# Substitutions in a minibinder against NADH pyrophosphatase

The target is NADH pyrophosphatase: MQHPLSQFQFCPKCGSQQFEINNEKSKKCGDCGFIYYFNSSAAVVAIIENAEGEILVATRAKDPAKGTFDLPGGFIDMYESAEEAVVREVKEETGLFITSPRYLFSIPNIYVYSGFEVHTTDMFFQCKSNNFSDLKAQDDVSELQFIARNKLNPADFGLNSIRKGIEKML

Starting minibinder: GEEERERELRKAYEVAKKVFGGDKEAREALERAYKSRSPEDIEYLLEYLEKAAPKVWEKDKELGRSYARIYMFFDDYLEELN

Predicted complex (target, then binder):
Amino acid sequence: MQHPLSQFQFCPKCGSQQFEINNEKSKKCGDCGFIYYFNSSAAVVAIIENAEGEILVATRAKDPAKGTFDLPGGFIDMYESAEEAVVREVKEETGLFITSPRYLFSIPNIYVYSGFEVHTTDMFFQCKSNNFSDLKAQDDVSELQFIARNKLNPADFGLNSIRKGIEKML
Amino acid sequence: GEEERERELRKAYEVAKKVFGGDKEAREALERAYKSRSPEDIEYLLEYLEKAAPKVWEKDKELGRSYARIYMFFDDYLEELN
């Protein structure tokens, strides 16, 4: 199995070619001493219900899996908690201002982007909104719709972790 | 514990004062909630922020995120009082 940082041939701090394996998940620069560990990126996923108990489902506007179903979400920014991230991502993608996000569970995910395996920990939150009048598809979302829980089909969700999250939620 | 919770409340208050800037209604609600520590005054602050944060967000993304962060802190604090 190839080292997770095998594609990183140069030290990102000083540019040295002496950027060598330090252990099974890190490299160390022999010139400046910089050490980099390969870690999963943190991401959040929002499960938003309306008063009828239907789940807000997004249609992906971009690859990977363009055109398949998704849930609102994205990566956590630097200096941001997961709860803050889910509020932000929902506002940016759907226009909704959600309150009181509640952590449910997490699911690991892997997808290849720009020739590199991106590993994520996808953290699922139950979210509430008092007002759906501002709902609109924005950013990386082409369509938004509410789907009853008993009509959700995990196979419609193109991303593996989201599909698994839907299955776990049902 | 209680001492850590007070320290975090003080920090949140100082941050909120700076973030709210010229938003007089937000500052007045914050001062009342901080002084009284009552659920009623905190709820008033939260009700204001719930309406203000999305509007601020549309004009200034970073300021809106800061309003939302302040909302979340006081919402958690109110929950701990119950």

All structures and effects on binding described here are computational predictions, not measurements.

## W57Y

W57Y is predicted to be strongly deleterious. In the starting design, Trp57 on binder helix 3 lies against the target's Val87, Arg88 and Lys91, where its broad indole can cover a valine and the hydrocarbon stems of two basic side chains. With tyrosine, the mutant cannot be placed reliably on the target. The smaller ring may be a poor fit in this orientation.

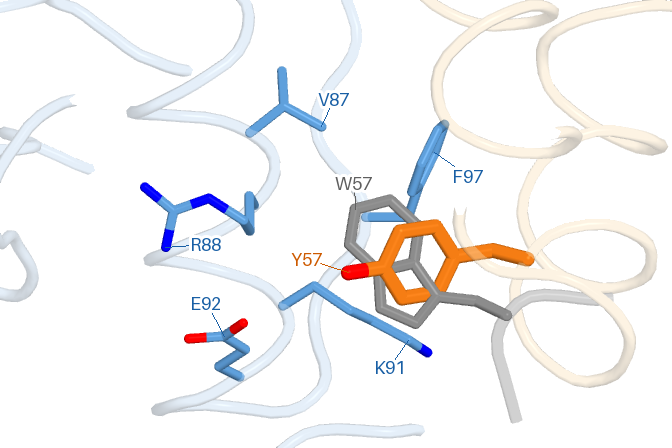
W57Y beside target Val87, Arg88, Lys91, Glu92 and Phe97, with the old side chain in gray, the new one in orange and target residues in blue. Throughout, dashed lines are the polar contacts of just the one model drawn; the text goes by what most predictions agree on, which may be fewer bonds.

## E58D

Predicted affinity is higher with E58D. Both acids form a salt bridge from helix 3 to the target's Lys91, so the contacts offer no clear explanation. Aspartate is one methylene shorter and may give up less flexibility to make the same ion pair. This mutant becomes the current lead.

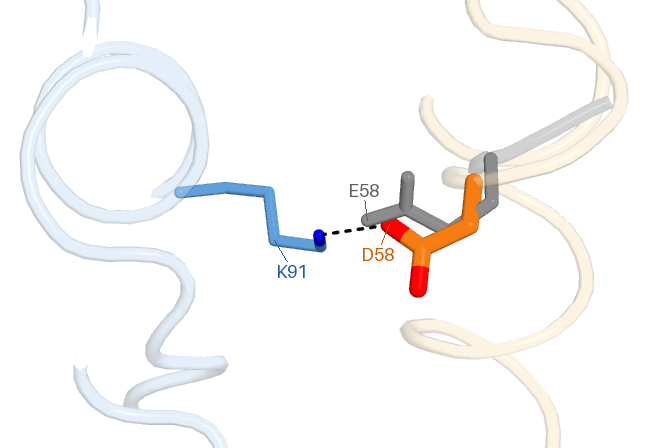
E58D with target Lys91.

## D75E

D75E leaves predicted binding essentially unchanged. Asp75, on binder helix 4, hydrogen bonds to Ser100 in a target loop, and glutamate does the same. Extra reach seems to add little when the shorter acid already meets its partner. The current lead keeps Asp75.

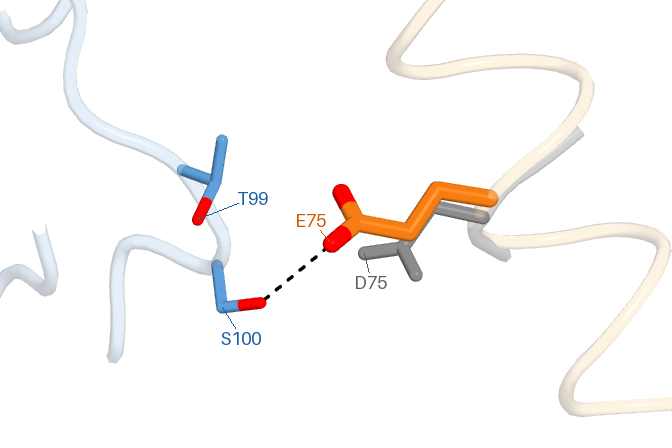
D75E next to target Thr99 and Ser100.

## W57F

The W57F mutant is predicted to bind much more weakly. Tryptophan's packing against target Val87, Arg88 and Lys91 gives way to a complex with no dependable orientation. Phenylalanine lacks tyrosine's hydroxyl yet fares similarly, which suggests that neither single ring reproduces the indole's fit. Trp57 stays.

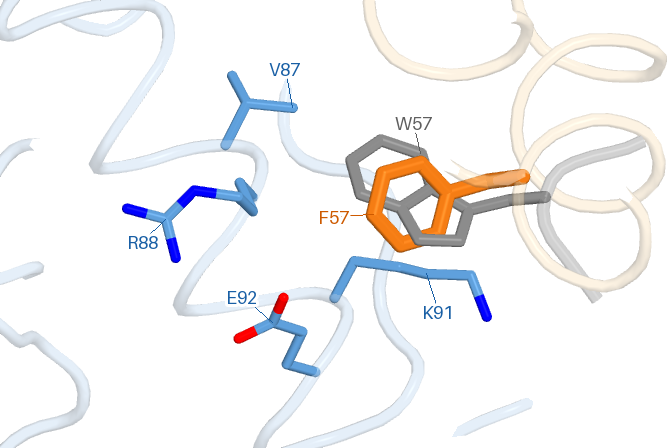
W57F among target Val87, Arg88, Lys91 and Glu92.

## W57D

W57D is predicted to be roughly neutral. Aspartate only grazes the target's Lys91, giving up the tryptophan's packing, and the binder settles differently. Binder Val56 gains a backbone hydrogen bond to Lys91, Ala68 moves from target Phe97 to Val87, and Arg69 hydrogen bonds to the backbone of target Tyr79. Meanwhile, binder Arg65 loses its packing on target Arg88, and Asp75 its bond to Ser100.

The new contacts may offset the losses, so tryptophan is not the only workable residue if the pose can shift. The current lead is unchanged.

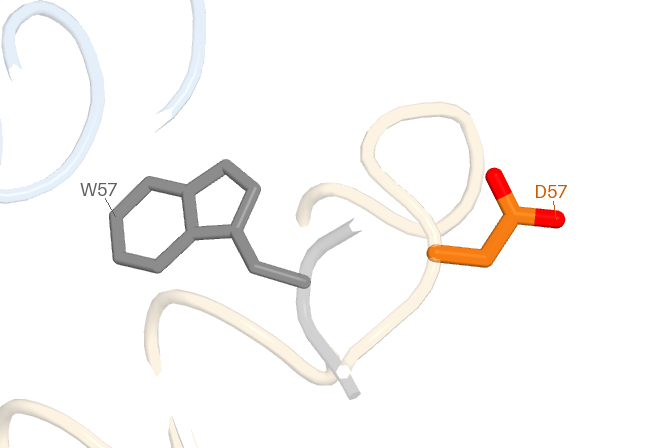
W57D with the old binder laid onto the new pose, and no target residue near enough to draw.

## D75L

Predicted binding is reduced by D75L. Leucine still touches the target's Ser100, but its side chain cannot make the hydrogen bond that aspartate does. Both acids offer an acceptor to the serine, and nonpolar contact appears to be a poor replacement. The substitution is dropped.

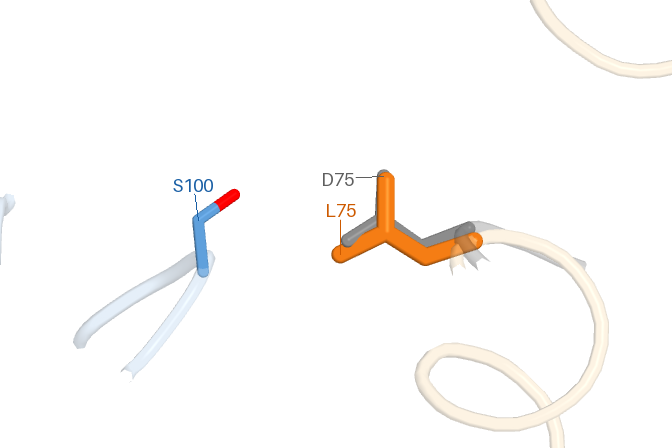
D75L alongside target Ser100.

## S36T and M72L

Together, S36T and M72L are predicted to be beneficial. Position 36, on binder helix 2, has no persistent target contact as either serine or threonine. On helix 4, Leu72 keeps methionine's packing against target Glu83, Glu84 and Val87 and adds Pro101, although binder Asp75 loses its hydrogen bond to Ser100.

A branched, less flexible hydrophobe may fit well between the target's helix and loop, but neither substitution is tested alone, so the credit cannot be assigned. Both are carried into the current lead.

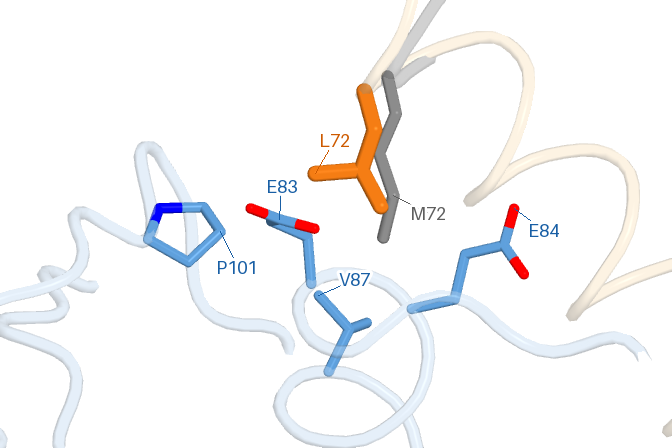
M72L with target Glu83, Glu84, Val87 and Pro101.

## A68I

With A68I, predicted affinity is lower. Ala68 on helix 4 rests against the target's Phe97. Isoleucine keeps that contact and reaches Val87, while binder Trp57 picks up target Glu92. However, binder Lys61 loses a salt bridge to Glu92, Glu50 stops packing on target Asn130, and Arg65 comes off Arg88.

The added bulk probably nudges the binder enough to cost more elsewhere than it gains locally. Alanine is retained.

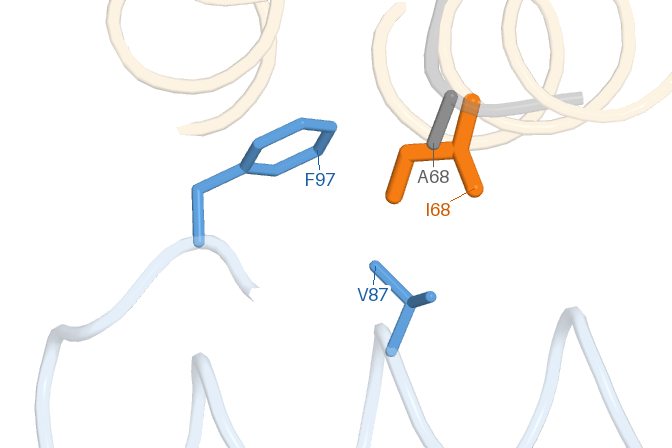
A68I beside target Val87 and Phe97.

## W57F in the Thr36/Leu72 background

In this background, W57F is predicted to be deleterious, though less severely than before. The mutant has a defined pose, in which Phe57 touches target Lys91 but no longer Val87 or Arg88. Binder Pro54 also comes against Lys91. This supports the inference that a single ring covers too little of the patch spanned by the indole. The current lead keeps tryptophan.

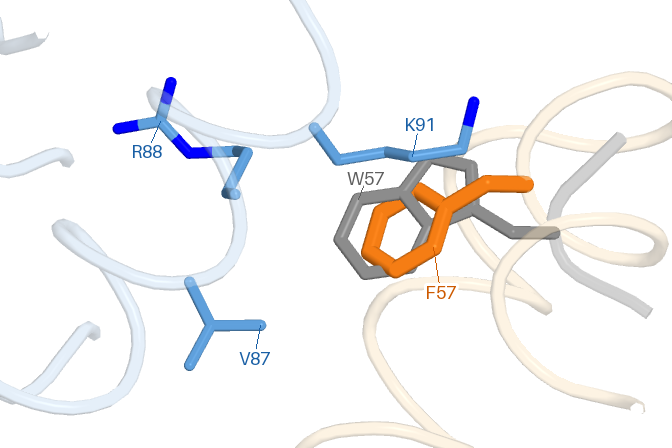
W57F with target Val87, Arg88 and Lys91.

## L49V

L49V makes no appreciable difference to predicted binding. Position 49 is on binder helix 3, but neither leucine nor valine makes lasting contact with the target. Trimming a hydrophobe here appears to be tolerated without offering anything, and Leu49 remains.

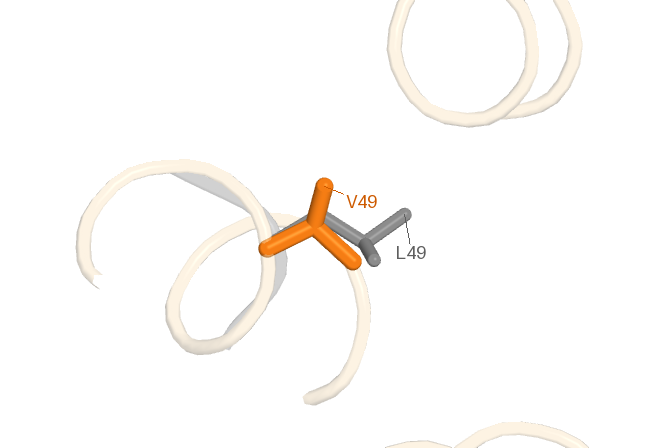
L49V, with no target residue close enough to be shown.

## R69F

Predicted affinity is far lower for R69F. Arg69 on helix 4 packs against the target's Glu84, and in the starting design the two also form a salt bridge. Phenylalanine preserves the packing but puts an uncharged ring beside the carboxylate. Lost charge complementarity is the likely cost, especially with target Glu80 and Glu83 close by in the sequence. The mutant is set aside.

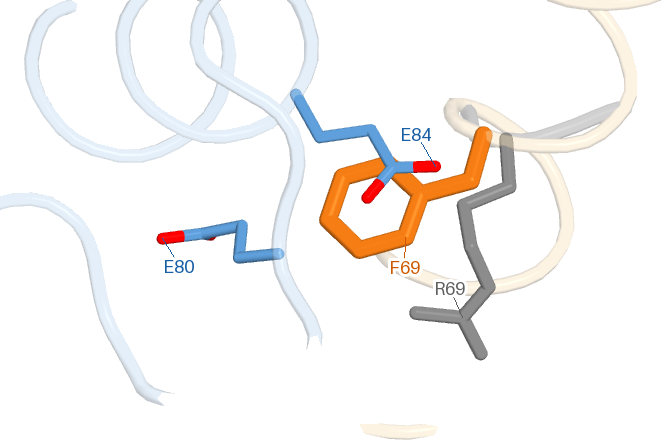
R69F near target Glu80 and Glu84.

## Y71E

Y71E is predicted to be highly deleterious. In the current lead, Tyr71 on helix 4 lies against target Phe97 and Thr99, whereas the mutant has no convincing bound arrangement. Glutamate removes a broad ring and brings a charge to a largely nonpolar contact, and either change could be responsible. Tyr71 is kept.

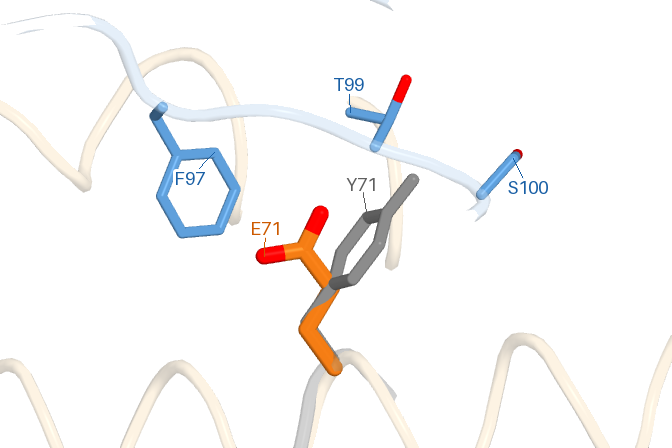
Y71E laid onto the earlier design's pose, with target Phe97, Thr99 and Ser100.

## A53Y

The A53Y mutant is predicted to bind more weakly. Ala53 on helix 3 touches target Phe97. Tyrosine retains this and extends to Lys91, and binder Trp57 gains contact with Glu92. In exchange, binder Pro54 leaves Phe97, the Lys61 salt bridge to target Glu92 breaks, and Arg65 no longer packs on target Arg88.

The pattern resembles A68I, suggesting that both alanines work by letting the helices sit close to Phe97. The current lead stands.

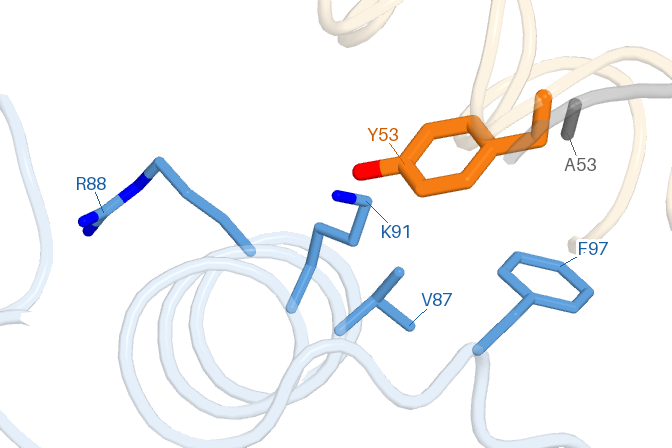
A53Y among target Val87, Arg88, Lys91 and Phe97.

## W57G and L72N

Combining W57G with L72N sharply reduces predicted binding. Glycine removes the side chain that covers target Val87, Arg88 and Lys91, and tends to destabilize helices. Asparagine puts a polar amide where leucine meets target Glu83, Glu84, Val87 and Pro101. No trustworthy pose emerges. Losing hydrophobic cover at two sites around Val87 is a plausible cause, but their shares cannot be separated. Neither substitution is kept.

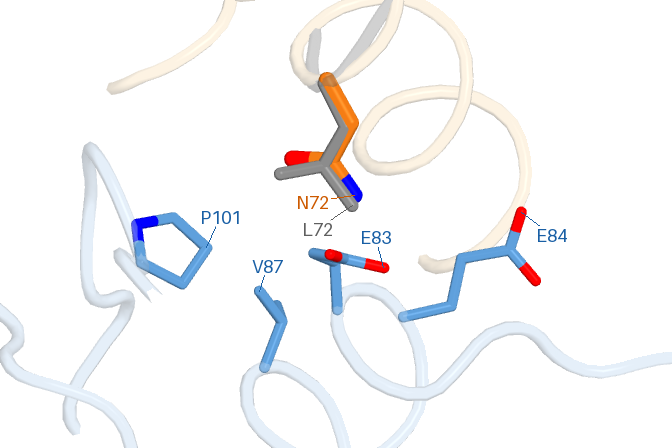
L72N laid onto the earlier design's pose, with target Glu83, Glu84, Val87 and Pro101.

## D75E in the Thr36/Leu72 background

Predicted binding is improved by D75E in this background. Asp75 in the current lead makes only marginal contact with target Ser100. Glutamate packs against the serine and hydrogen bonds to both its side chain and its backbone.

The substitution was neutral when aspartate could make a hydrogen bond itself. With that bond gone since S36T and M72L, the extra methylene seems to supply useful reach. This mutant takes over as the current lead.

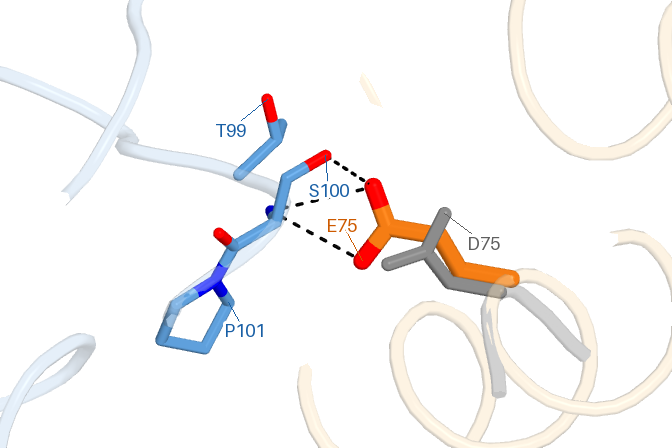
D75E next to target Thr99, Ser100 and Pro101.

## L72Y

L72Y brings a large drop in predicted affinity. Leucine sits among target Glu83, Glu84, Val87 and Pro101, but with tyrosine the binder's placement becomes uncertain. Since methionine and leucine are both accommodated, the site probably suits a medium aliphatic side chain and lacks room for a rigid ring with a polar tip. Leu72 stays.

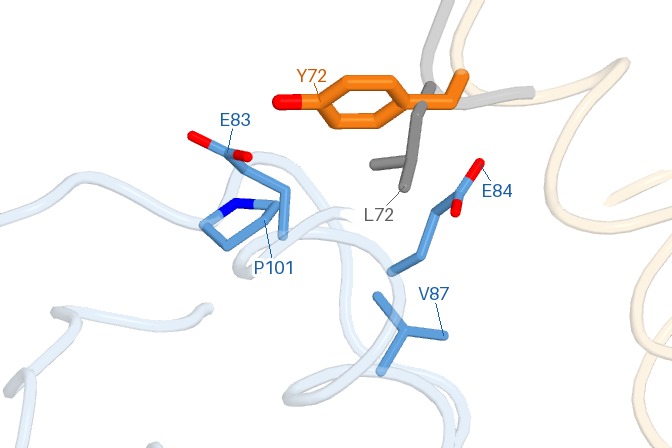
L72Y with target Glu83, Glu84, Val87 and Pro101.

## Y71K

Y71K is predicted to bind far more weakly. Tyr71 packs on target Thr99 in the current lead, while lysine lies against Phe97 instead. Binder Trp57 gains contact with Phe97 as Glu50 loses it, and Glu75 gives up its packing and a hydrogen bond with target Ser100.

Both charges have now fared badly at position 71, which suggests that the neutral ring helps seat helix 4 against this loop. The substitution is not carried forward.

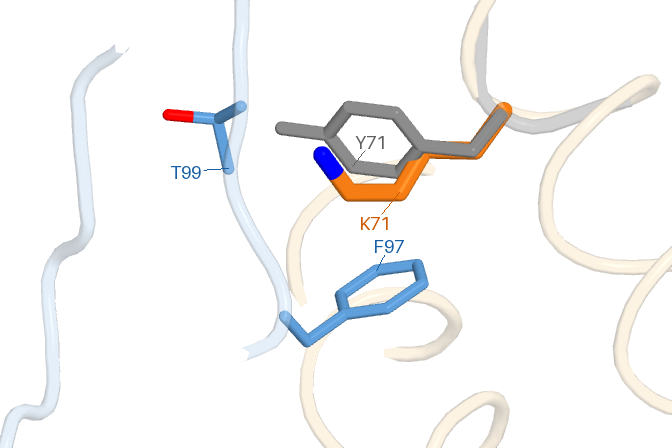
Y71K beside target Phe97 and Thr99.

## The resulting design

The best design overall carries S36T, E58D, M72L and D75E. Its predicted affinity is much higher than that of the starting minibinder, and its interface is modelled with confidence.

Final sequence: GEEERERELRKAYEVAKKVFGGDKEAREALERAYKTRSPEDIEYLLEYLEKAAPKVWDKDKELGRSYARIYLFFEDYLEELN

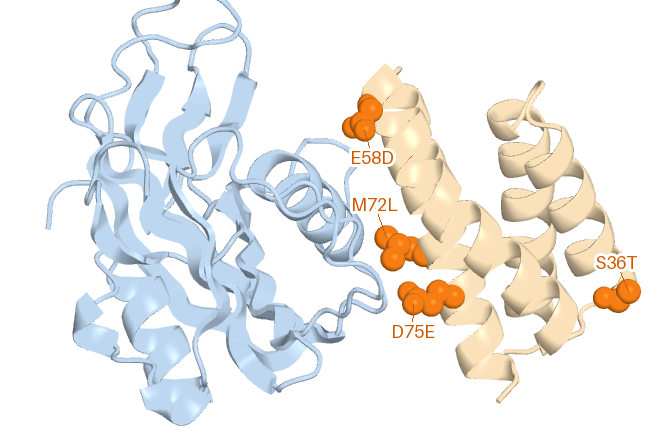
The whole final complex, with the target in pale blue, the binder in pale orange and the side chains that differ from the start as orange spheres.

## What this target wants from a binder

The predictions favor hydrophobic packing around the target's Val87 and Phe97, with close attention to size. In this pose, binder position 57 does best with tryptophan across Val87, Arg88 and Lys91. Single rings do worse, and aspartate breaks even in a rearranged interface. Position 72 suits an aliphatic residue such as leucine between Val87 and Pro101, and position 71 suits tyrosine against Thr99. Binder positions 53 and 68 favor alanine beside Phe97.

Around this packing, the predictions favor matched polar partners: binder Asp58 for target Lys91, Arg69 for Glu84, and an acid at 75 long enough to reach Ser100, which is glutamate in the final background. Binder Lys61 also pairs with target Glu92, Arg65 with Asp77 and Glu80, and Glu50 with Asn130, though those positions were not varied.

The substitutions to avoid, on these predictions, are extra bulk at binder positions 53 and 68, tyrosine at 72, a charge at 71, and nonpolar replacements at 69 or 75. A larger side chain that touches more of the target can still lower predicted affinity, apparently by displacing contacts elsewhere.